The target is a CBS domain-containing protein from Nitrospinota.

Target sequence, possibly a single domain: METQPVFLLDCNQSMEEAYQKMRSENVRHLAISEKEKIVGLLSVKDFANYYNFKFCAVINETDRVSRYAEEEILKIDCEATALHAAEIMCDHNVGSILVEKENDIVGIVTERGFLQRVVADGLDANNVKLSSIMNKPVLLDGHLPMDEALSCMRKNNVRHVVVTEDNKISGVISIKDLTIYCKHKFVYELDFGEPI

Starting antibody Fv, with heavy and light chains each numbered sequentially: VH: QVQLVQSGSELKKPGASVKVSCKASEYTFTKYAINWVKQAPGQGFEWMGWISTGTGKPTYAQGFTGRFVFSLDTSVSTAYLQISSLKAEDTATYYCANRGYSGLVYWGQGTTVTVSS VL: DVVMTQTPPSLPVNPGEPASISCRSSQSLRFFRRVYLLHWYLQKPGQSPQLLIYKAFDRASGVPDRFSGSGSGTDFTLKISWVEAEDVGVYFCSQSLNPRTTFGGGTKLEIK

Structure prediction before any mutation:
């Protein structure tokens, strides 16, 4: 436990109330109480991990999706094996890879999709072609605001969206990127403009 | 339209004091900090510091920690810069600007303080 | 403090010609991915500064598309694809990544 002052928040209070308390007291931690006993600790990091779409929407300005998308776009041929795709994702420490056919992006494979469609079914990854396990990519115009990315993910029930600029693929944005975006915006506002 | 309207220009003698006001309108005053910026005649900009409009806590740049005081009156959405013991080197135009994620977005029109004997 | 170095200090240009202004920072201004907290302002004669470009690339409201920003990390450029008489003034960059905001020394754009 830290030796710094600890401010209390009742465990039945909302995440919005926690945000306002952190801001008003200029603190990065709140002790959580239940019946006047401390039962937990809420940090800026914990708050950001439990982000809320409403929180992002209230704070959101004209931030463009393309600015927050991953710049390095990994691609693999649709006739490649699931094993090869898994090796590339592991080697580059990424959670998705785009699938190409004749220089066109035709699909996307994610770590979750690999686990579900190859590993969980007991398939030999060296014998599974990406064309048989890939999903259609969901595209989003990179000039749109960041809240459109979350709306797009929810509407299409996906966690990764392919970002375009001028009809060319410019990146991939994930639900994890939206979480990081919200964390950075929250921390910046809490610190009165201090960066992480 | 967001506006920051500053008080009028002032002619002062060395040793006097001046208080510059900066009234905000057309936005929630406590959403953005108010920064103060000095521009000496023919010179660039020198950041003087900022004041949190949520807490009232000022932060002063190096060189502005003695004779310079930032304050607020949130009931009228106004920030103040007070300079005491004025020196000739304080002759400048002073700007308030709100600060946000996109930098210093809206600037006041400036208040010129001239210090001469 | 983050030191902002701006070049050139003076830029005489004929109307209709392009112009380019450089700003370098003593440390990276990267906030996240392609977001850089580097901003460009124009102070026209006798006026207060106005925001032109924010977060390195984005034009402020009402700014003509002949103004553009580029760069990354520590090295940034403001470009005017063709200069008009109304563009006269002092251009300066600033950073907001550090709460202690700092400014470039300015570039005075003049019509030849």
């Amino acid at each position: 436990m830290e030796t710094q002052p600890v401010f209390l928040l009742d465990c039945n209070q909302s995440m919005e109330e926690a945000y306002q308390k952190m801001r008003s007291e200029n603190v990065r931690h709140l002790a959580i109480s239940e019946k006047e006993k401390i039962v937990g600790l809420l940090s800026v990091k914990d708050f950001a991990n439990y982000y809320n779409f409403k929180f992002c929407a209230v704070i959101n300005e004209t931030d463009r999706v393309s600015r927050y998308a991953e710049e390095e776009i990994l691609k693999i041929d649709c006739e490649a094996t699931a094993l090869h795709a898994a090796e590339i994702m592991c080697d580059h420490n990424v959670g998705s890879i785009l699938v190409e056919k004749e220089n066109d992006i035709v699909g996307i494979v994610t770590e979750r999709g690999f686990l579900q469609r190859v590993v969980a079914d007991g398939l030999d990854a060296n014998n599974v072609k990406l064309s048989s396990i890939m999903n259609k990519p969901v595209l989003l115009d990179g000039h749109l605001p960041m809240d459109e990315a979350l709306s797009c993910m929810r509407k299409n029930n996906v966690r990764h969206v392919v970002v375009t600029e001028d009809n060319k693929i410019s990146g991939v944005i994930s639900i994890k990127d939206l979480t990081i975006y919200c964390k950075h915006k929250f921390v910046y506002e809490l610190d009165f403009g201090e960066p992480i | 339209q967001v506006q920051l309207v500053q008080s009028g220009s002032e002619l002062k003698k060395p040793g006097a004091s001046v208080k510059v006001s900066c009234k905000a309108s057309e936005y929630t005053f406590t959403k953005y900090a108010i920064n103060w910026v000095k521009q000496a005649p023919g010179q660039g900009f020198e950041w003087m510091g900022w004041i949190s409009t949520g807490t009232g806590k000022p932060t002063y740049a190096q060189g502005f920690t003695g004779r310079f005081v930032f304050s607020l009156d949130t009931s009228v959405s106004t920030a103040y810069l007070q300079i005491s013991s004025l020196k000739a080197e304080d002759t400048a135009t002073y700007y308030c600007a709100n600060r946000g994620y996109s930098g210093l977005v809206y600037w006041g029109q400036g208040t010129t303080v001239t210090v001469s004997s | 403090d983050v030191v902002m170095t701006q070049t050139p200090p003076s830029l005489p240009v004929n109307p209709g010609e392009p112009a380019s202004i450089s700003c370098r920072s003593s440390q990276s201004l990267r906030f996240f991915r392609r977001v850089y907290l580097l901003h460009w302002y124009l102070q026209k004669p006798g006026q207060s500064p106005q925001l032109l470009i924010y977060k390195a690339f984005d034009r402020a409201s009402g700014v003509p598309d002949r103004f553009s920003g580029s760069g990354s990390g520590t090295d940034f450029t403001l470009k005017i694809s063709w200069v008009e008489a109304e563009d006269v003034g002092v251009y300066f960059c600033s950073q907001s990544l550090n709460p202690r905001t700092t400014f470039g020394g300015g570039t005075k754009l003049e019509i030849k």

All structures and outcomes here come from computer prediction, and none has been confirmed by experiment.

What does light F31D do to the starting design?

Prediction: The design ranks lower. Light F31, in CDR-L1, rests against target H184, and with aspartate there the complex cannot be modelled with confidence. A short, charged side chain is probably a poor substitute for a nonpolar ring against the histidine. The starting sequence remains the working design.

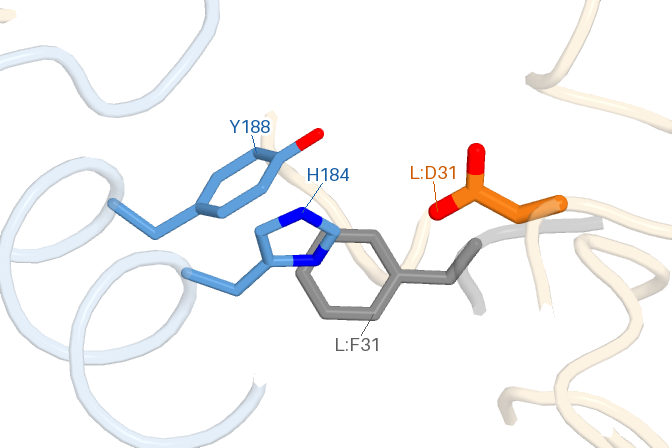
Light F31D beside target H184 and Y188, with the old side chain in gray, the new one in orange and target residues in blue. These views use one predicted model apiece and draw its polar contacts as dashes; the description keeps to bonds found in a majority of the models.

How does light N98Q, in CDR-L3, compare?

Prediction: The ranking is about the same. Neither amide makes steady contact with the target. The pose shifts, bringing heavy Y101 against target E189 while the backbone hydrogen bond between light S96 and target Y188 is lost. These changes may offset each other, and the replacement is not kept.

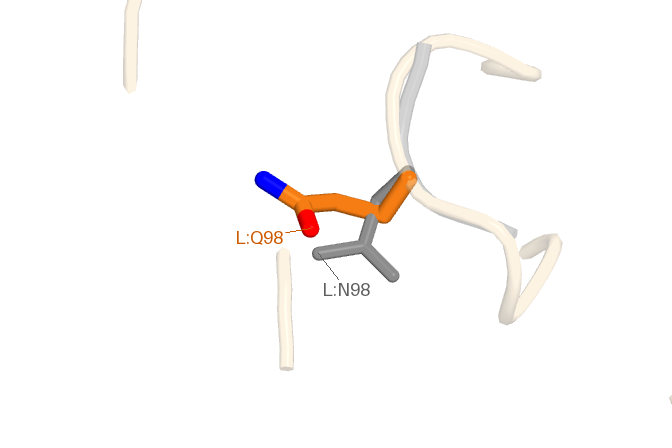
Light N98Q, with the old binder overlaid on the new pose and no target residue near enough to draw.

What follows from heavy Y32N + heavy R99K?

Prediction: The calculation has no real preference. Heavy position 32, in CDR-H1, lacks a steady target contact with either residue. In CDR-H3, heavy R99 only grazes target Y188 and F192, whereas lysine settles against F192 in a shifted pose. That contact brings no net gain for the pair, and the working design stands.

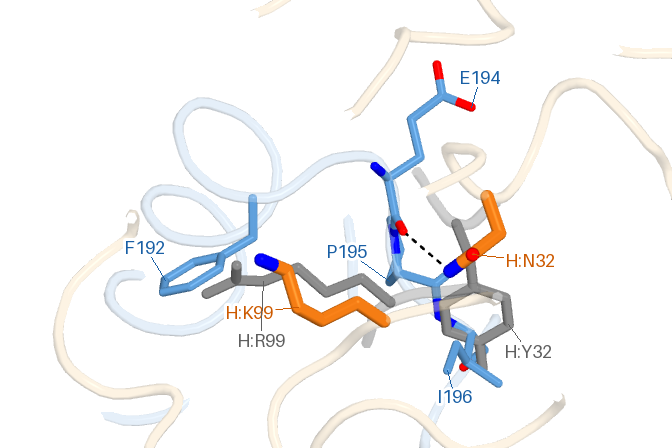
Heavy Y32N + heavy R99K near target F192, E194, P195 and I196, with the old binder overlaid on the new pose.

What is the effect of light R33K?

Prediction: The modelled interaction gets weaker. Light R33, in CDR-L1, lies along target Y68, A69 and E70 and forms salt bridges with E70 and D177. Lysine keeps the charge, yet gives no reliable pose. Arginine's longer reach and broad guanidinium group may be needed to engage both acids at once, so it stays.

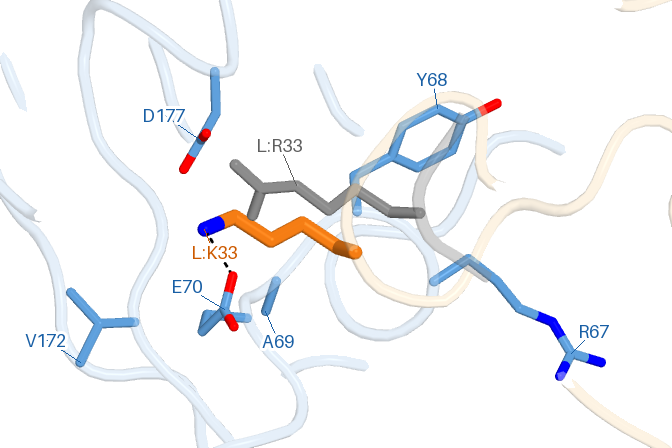
Light R33K among target Y68, A69, E70 and D177.

How does heavy T30A + light R33N fare?

Prediction: This design is predicted to bind worse. Heavy T30, in CDR-H1, has a backbone hydrogen bond with target R23, which alanine could in principle also make. Asparagine at light 33 has neither the charge nor the length to bridge target E70 and D177. The placement of the antibody becomes uncertain. Losing the arginine is the likelier cause, given the lysine result, though the two replacements are not separated. Both are discarded.

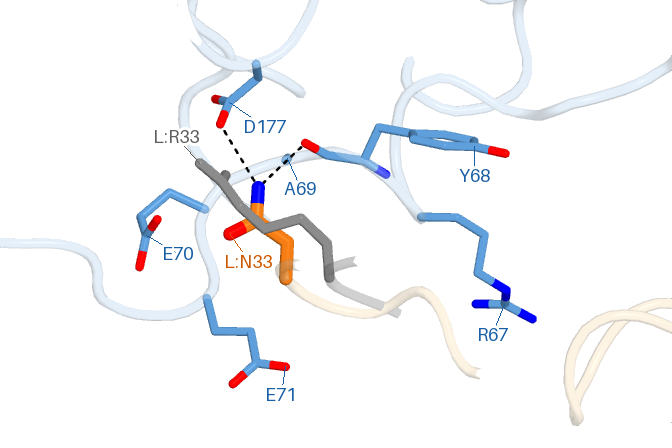
Light R33N near target Y68, A69, E70 and D177.

Where does light R34H + light K55N rank?

Prediction: It ranks below the working design. Light R34, in CDR-L1, shares a backbone hydrogen bond with target R67, lies against R67 and E71, and forms salt bridges with E71 and E165. Light K55, in CDR-L2, pairs with target D63. The replacements put shorter, largely neutral residues opposite these acids, and no dependable pose emerges. Either could be responsible, and neither is kept.

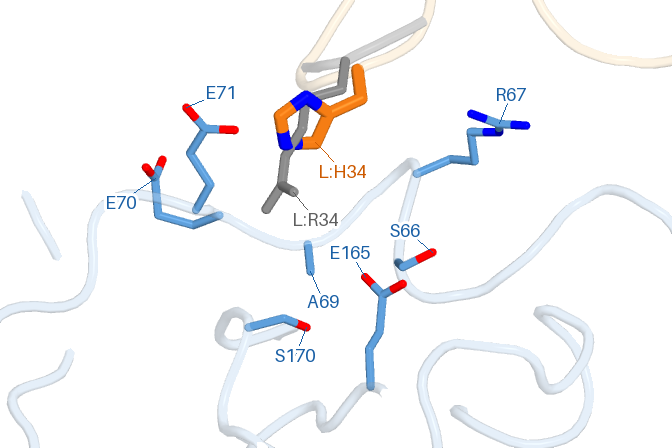
Light R34H near target R67, E71 and E165.

What happens with light F31N?

Prediction: The calculation strongly disfavors it. Asparagine replaces the ring that meets target H184, and the model cannot settle on a complex. Since neutral asparagine fares poorly as well as aspartate, charge alone does not explain the losses. The shared problem is more likely a small polar group where nonpolar surface is needed. The working design is unchanged.

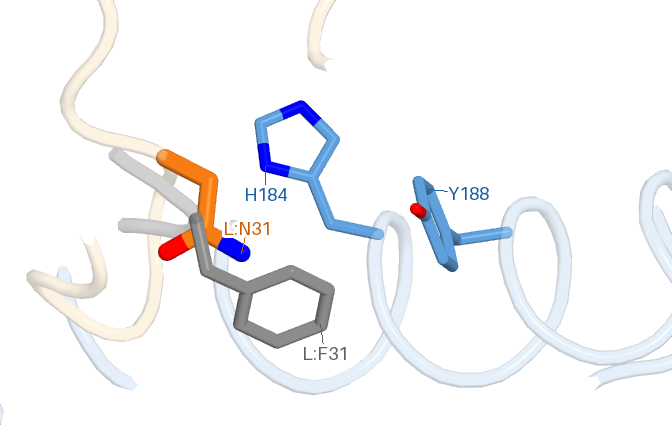
Light F31N beside target H184 and Y188.

What does light F32Y change?

Prediction: The design is predicted to bind better. Light F32, in CDR-L1, sits against target Y68 and I180. Tyrosine keeps the I180 contact, leans against D177 and hydrogen-bonds to it. The hydroxyl seems well suited to a site where a nonpolar patch borders an acid. The pose also shifts, so that heavy Y32 meets target I59 and heavy Y101 rests against target Y68 and Y181, which may contribute. This becomes the working design.

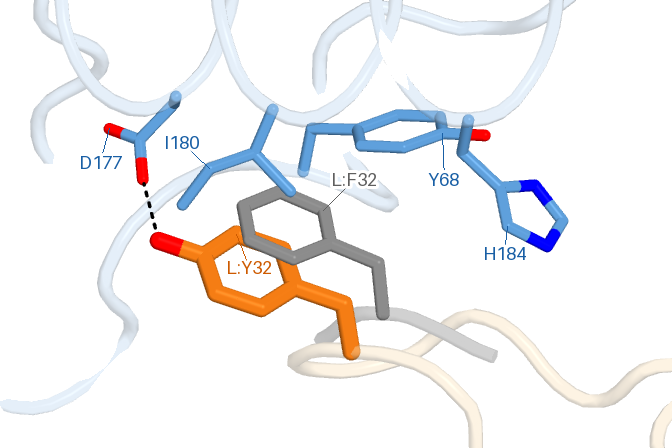
Light F32Y among target Y68, D177, I180 and H184.

How does the working design respond to light P99L?

Prediction: Its ranking hardly moves. Light P99, in CDR-L3, only brushes target Y188, and leucine finds no steady partner. Elsewhere, heavy T53 gains a backbone hydrogen bond with target D191 and light F31 reaches target Y188, while heavy contacts with target I59 and F192 disappear. The exchange appears roughly even, and proline is retained.

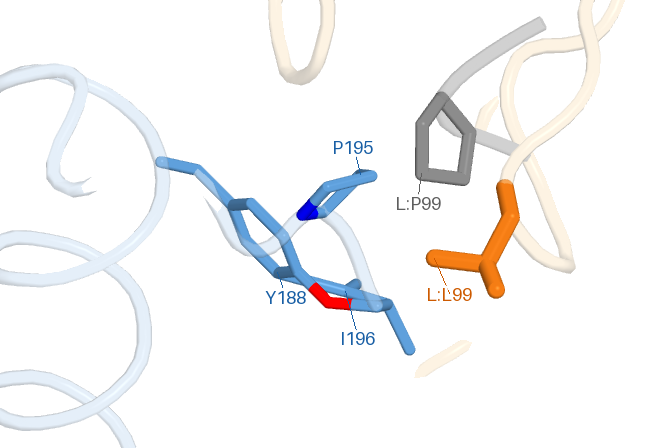
Light P99L near target Y188, P195 and I196.

What comes of light Y32G?

Prediction: The modelled interaction gets much weaker. Glycine removes both the ring against target I180 and the hydroxyl bonded to D177, and it may also loosen the loop. No trustworthy pose remains. Together, the variants here suggest that the ring supplies the basic fit and the hydroxyl improves on it. Tyrosine stays.

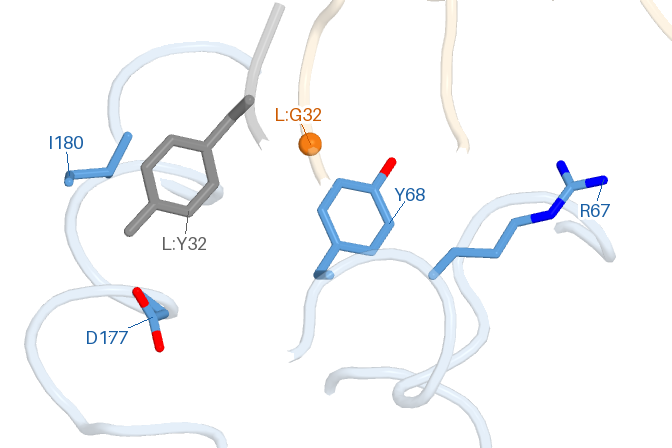
Light Y32G near target Y68, D177 and I180.

What is the result of heavy T30K + light F31L?

Prediction: The design ranks far higher. Heavy K30 keeps the backbone hydrogen bond that threonine made with target R23. Light F31 touches target I180 and H184 in the working design, and leucine retains the H184 contact. Light Y32 now reaches H184 too, and heavy T53 gains a backbone hydrogen bond with target D191. Heavy W50 and R99 leave target F192, and heavy Y101 loses its close fit against target Y68.

Leucine is nonpolar, unlike aspartate and asparagine, and may leave more room for the neighboring tyrosine. The contacts do not clearly explain so large a gain, however, and neither replacement can be credited alone. Both enter the working design.

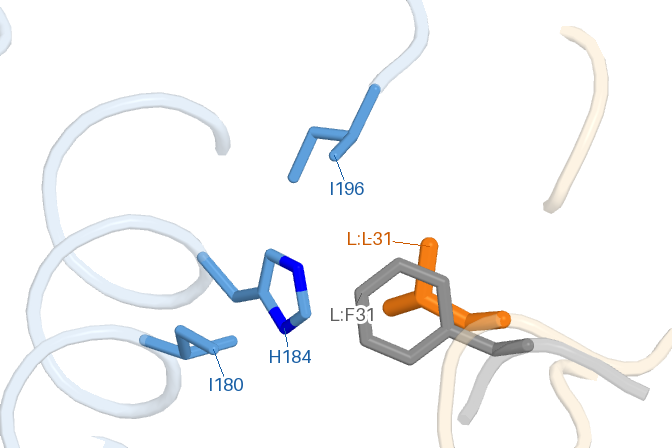
Light F31L near target I180, H184 and I196.

How does heavy Y32H + light R34Y compare?

Prediction: It is predicted to bind much worse. Heavy Y32 now lies against target I59 and E189, and histidine offers a smaller, more polar ring. At light 34, tyrosine substitutes a bulky neutral ring for the flexible, positive chain beside target E71 and E165. The model finds no convincing arrangement. Both designs with a ring at light 34 rank lower, which suggests a poor fit, but each carries another replacement. This pair is dropped.

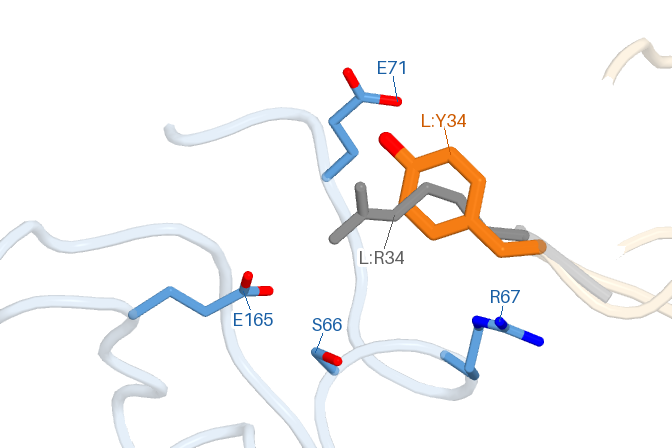
Light R34Y near target R67, E71 and E165.

What does heavy Y101F + heavy V105Q, both in CDR-H3, do?

Prediction: The design ranks about level with the working design. Phenylalanine gives up the hydrogen bond from heavy Y101 to target Y68, but stays against target Y181, H184, K185 and Y188 and also touches D63. Heavy V105 just skims target I59 and E61, and glutamine has no steady contact. The pose shifts, and heavy contacts with target R23 and N26 are lost. The ring at heavy 101 appears to matter more than its hydroxyl. Neither replacement is adopted.

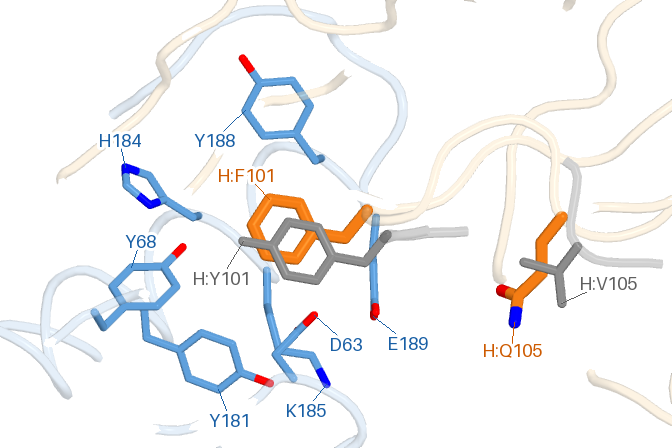
Heavy Y101F + heavy V105Q near target D63, Y68, Y181, H184, K185 and Y188.

Where does heavy K30D + light R34K stand?

Prediction: The modelled interaction is essentially unchanged. Heavy D30 retains the backbone hydrogen bond with target R23 despite the reversed charge. Light K34 keeps the backbone bond to target R67 and still lies against R67 and E71. It loses the salt bridges with E71 and E165, but also avoids arginine's close approach to the like charge of R67. Heavy T53 adds a hydrogen bond to target D191. These effects may balance, so the salt bridges from light 34 seem dispensable in this setting. The working design stays as it is.

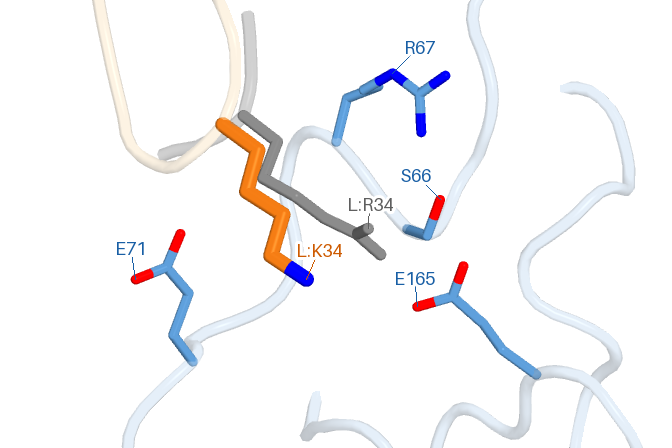
Light R34K near target R67, E71 and E165.

What is the outcome of heavy A33E + light F57E?

Prediction: The pair is disfavored by the calculation. Heavy A33, in CDR-H1, makes only glancing contact with target R23 and D191, and glutamate puts a negative charge close to D191. In CDR-L2, light F57 trades its contact with target R67 for a glutamate salt bridge with R64. Light R34 and K55 gain backbone hydrogen bonds with target R67, while heavy Y32 leaves target E189 and light Y54 leaves target E61. Repulsion at D191, loss of the ring against R67, or both may outweigh the new bonds. Neither replacement is kept.

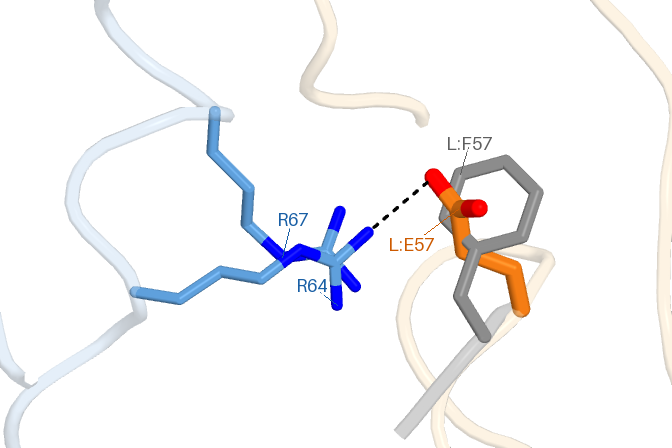
Light F57E beside target R64 and R67.

The best design overall carries heavy T30K + light F31L + light F32Y. It ranks far above the start, and its interface is predicted with confidence.

Final sequence: VH: QVQLVQSGSELKKPGASVKVSCKASEYTFKKYAINWVKQAPGQGFEWMGWISTGTGKPTYAQGFTGRFVFSLDTSVSTAYLQISSLKAEDTATYYCANRGYSGLVYWGQGTTVTVSS VL: DVVMTQTPPSLPVNPGEPASISCRSSQSLRLYRRVYLLHWYLQKPGQSPQLLIYKAFDRASGVPDRFSGSGSGTDFTLKISWVEAEDVGVYFCSQSLNPRTTFGGGTKLEIK

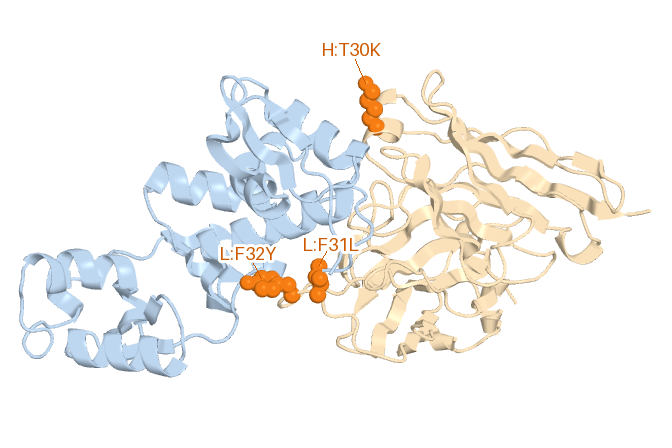
The final complex, with the target in pale blue, the binder in pale orange and side chains that differ from the start as orange spheres.

Against this target, the predictions favor an interface built around CDR-L1. They call for a nonpolar side chain at light 31 against target H184, a tyrosine at light 32 that covers target I180 and hydrogen-bonds to D177, and an arginine at light 33 bridging target E70 and D177. Light 34 appears to suit a long, flexible, positive residue beside target R67 and E71, whether arginine or lysine.

On the heavy chain, an aromatic ring at 101 fills the patch formed by target Y181, H184, K185 and Y188, and its hydroxyl seems optional. Heavy 30 reaches target R23 through its backbone and accepts varied side chains. The replacements at light 98 and 99 make little difference.

The predictions disfavor small polar residues at light 31, glycine at light 32 and even lysine at light 33. On less certain evidence from paired replacements, they also argue against rings at light 34, an acid facing target D191, and giving up light K55 or F57, which meet target D63 and R67 respectively.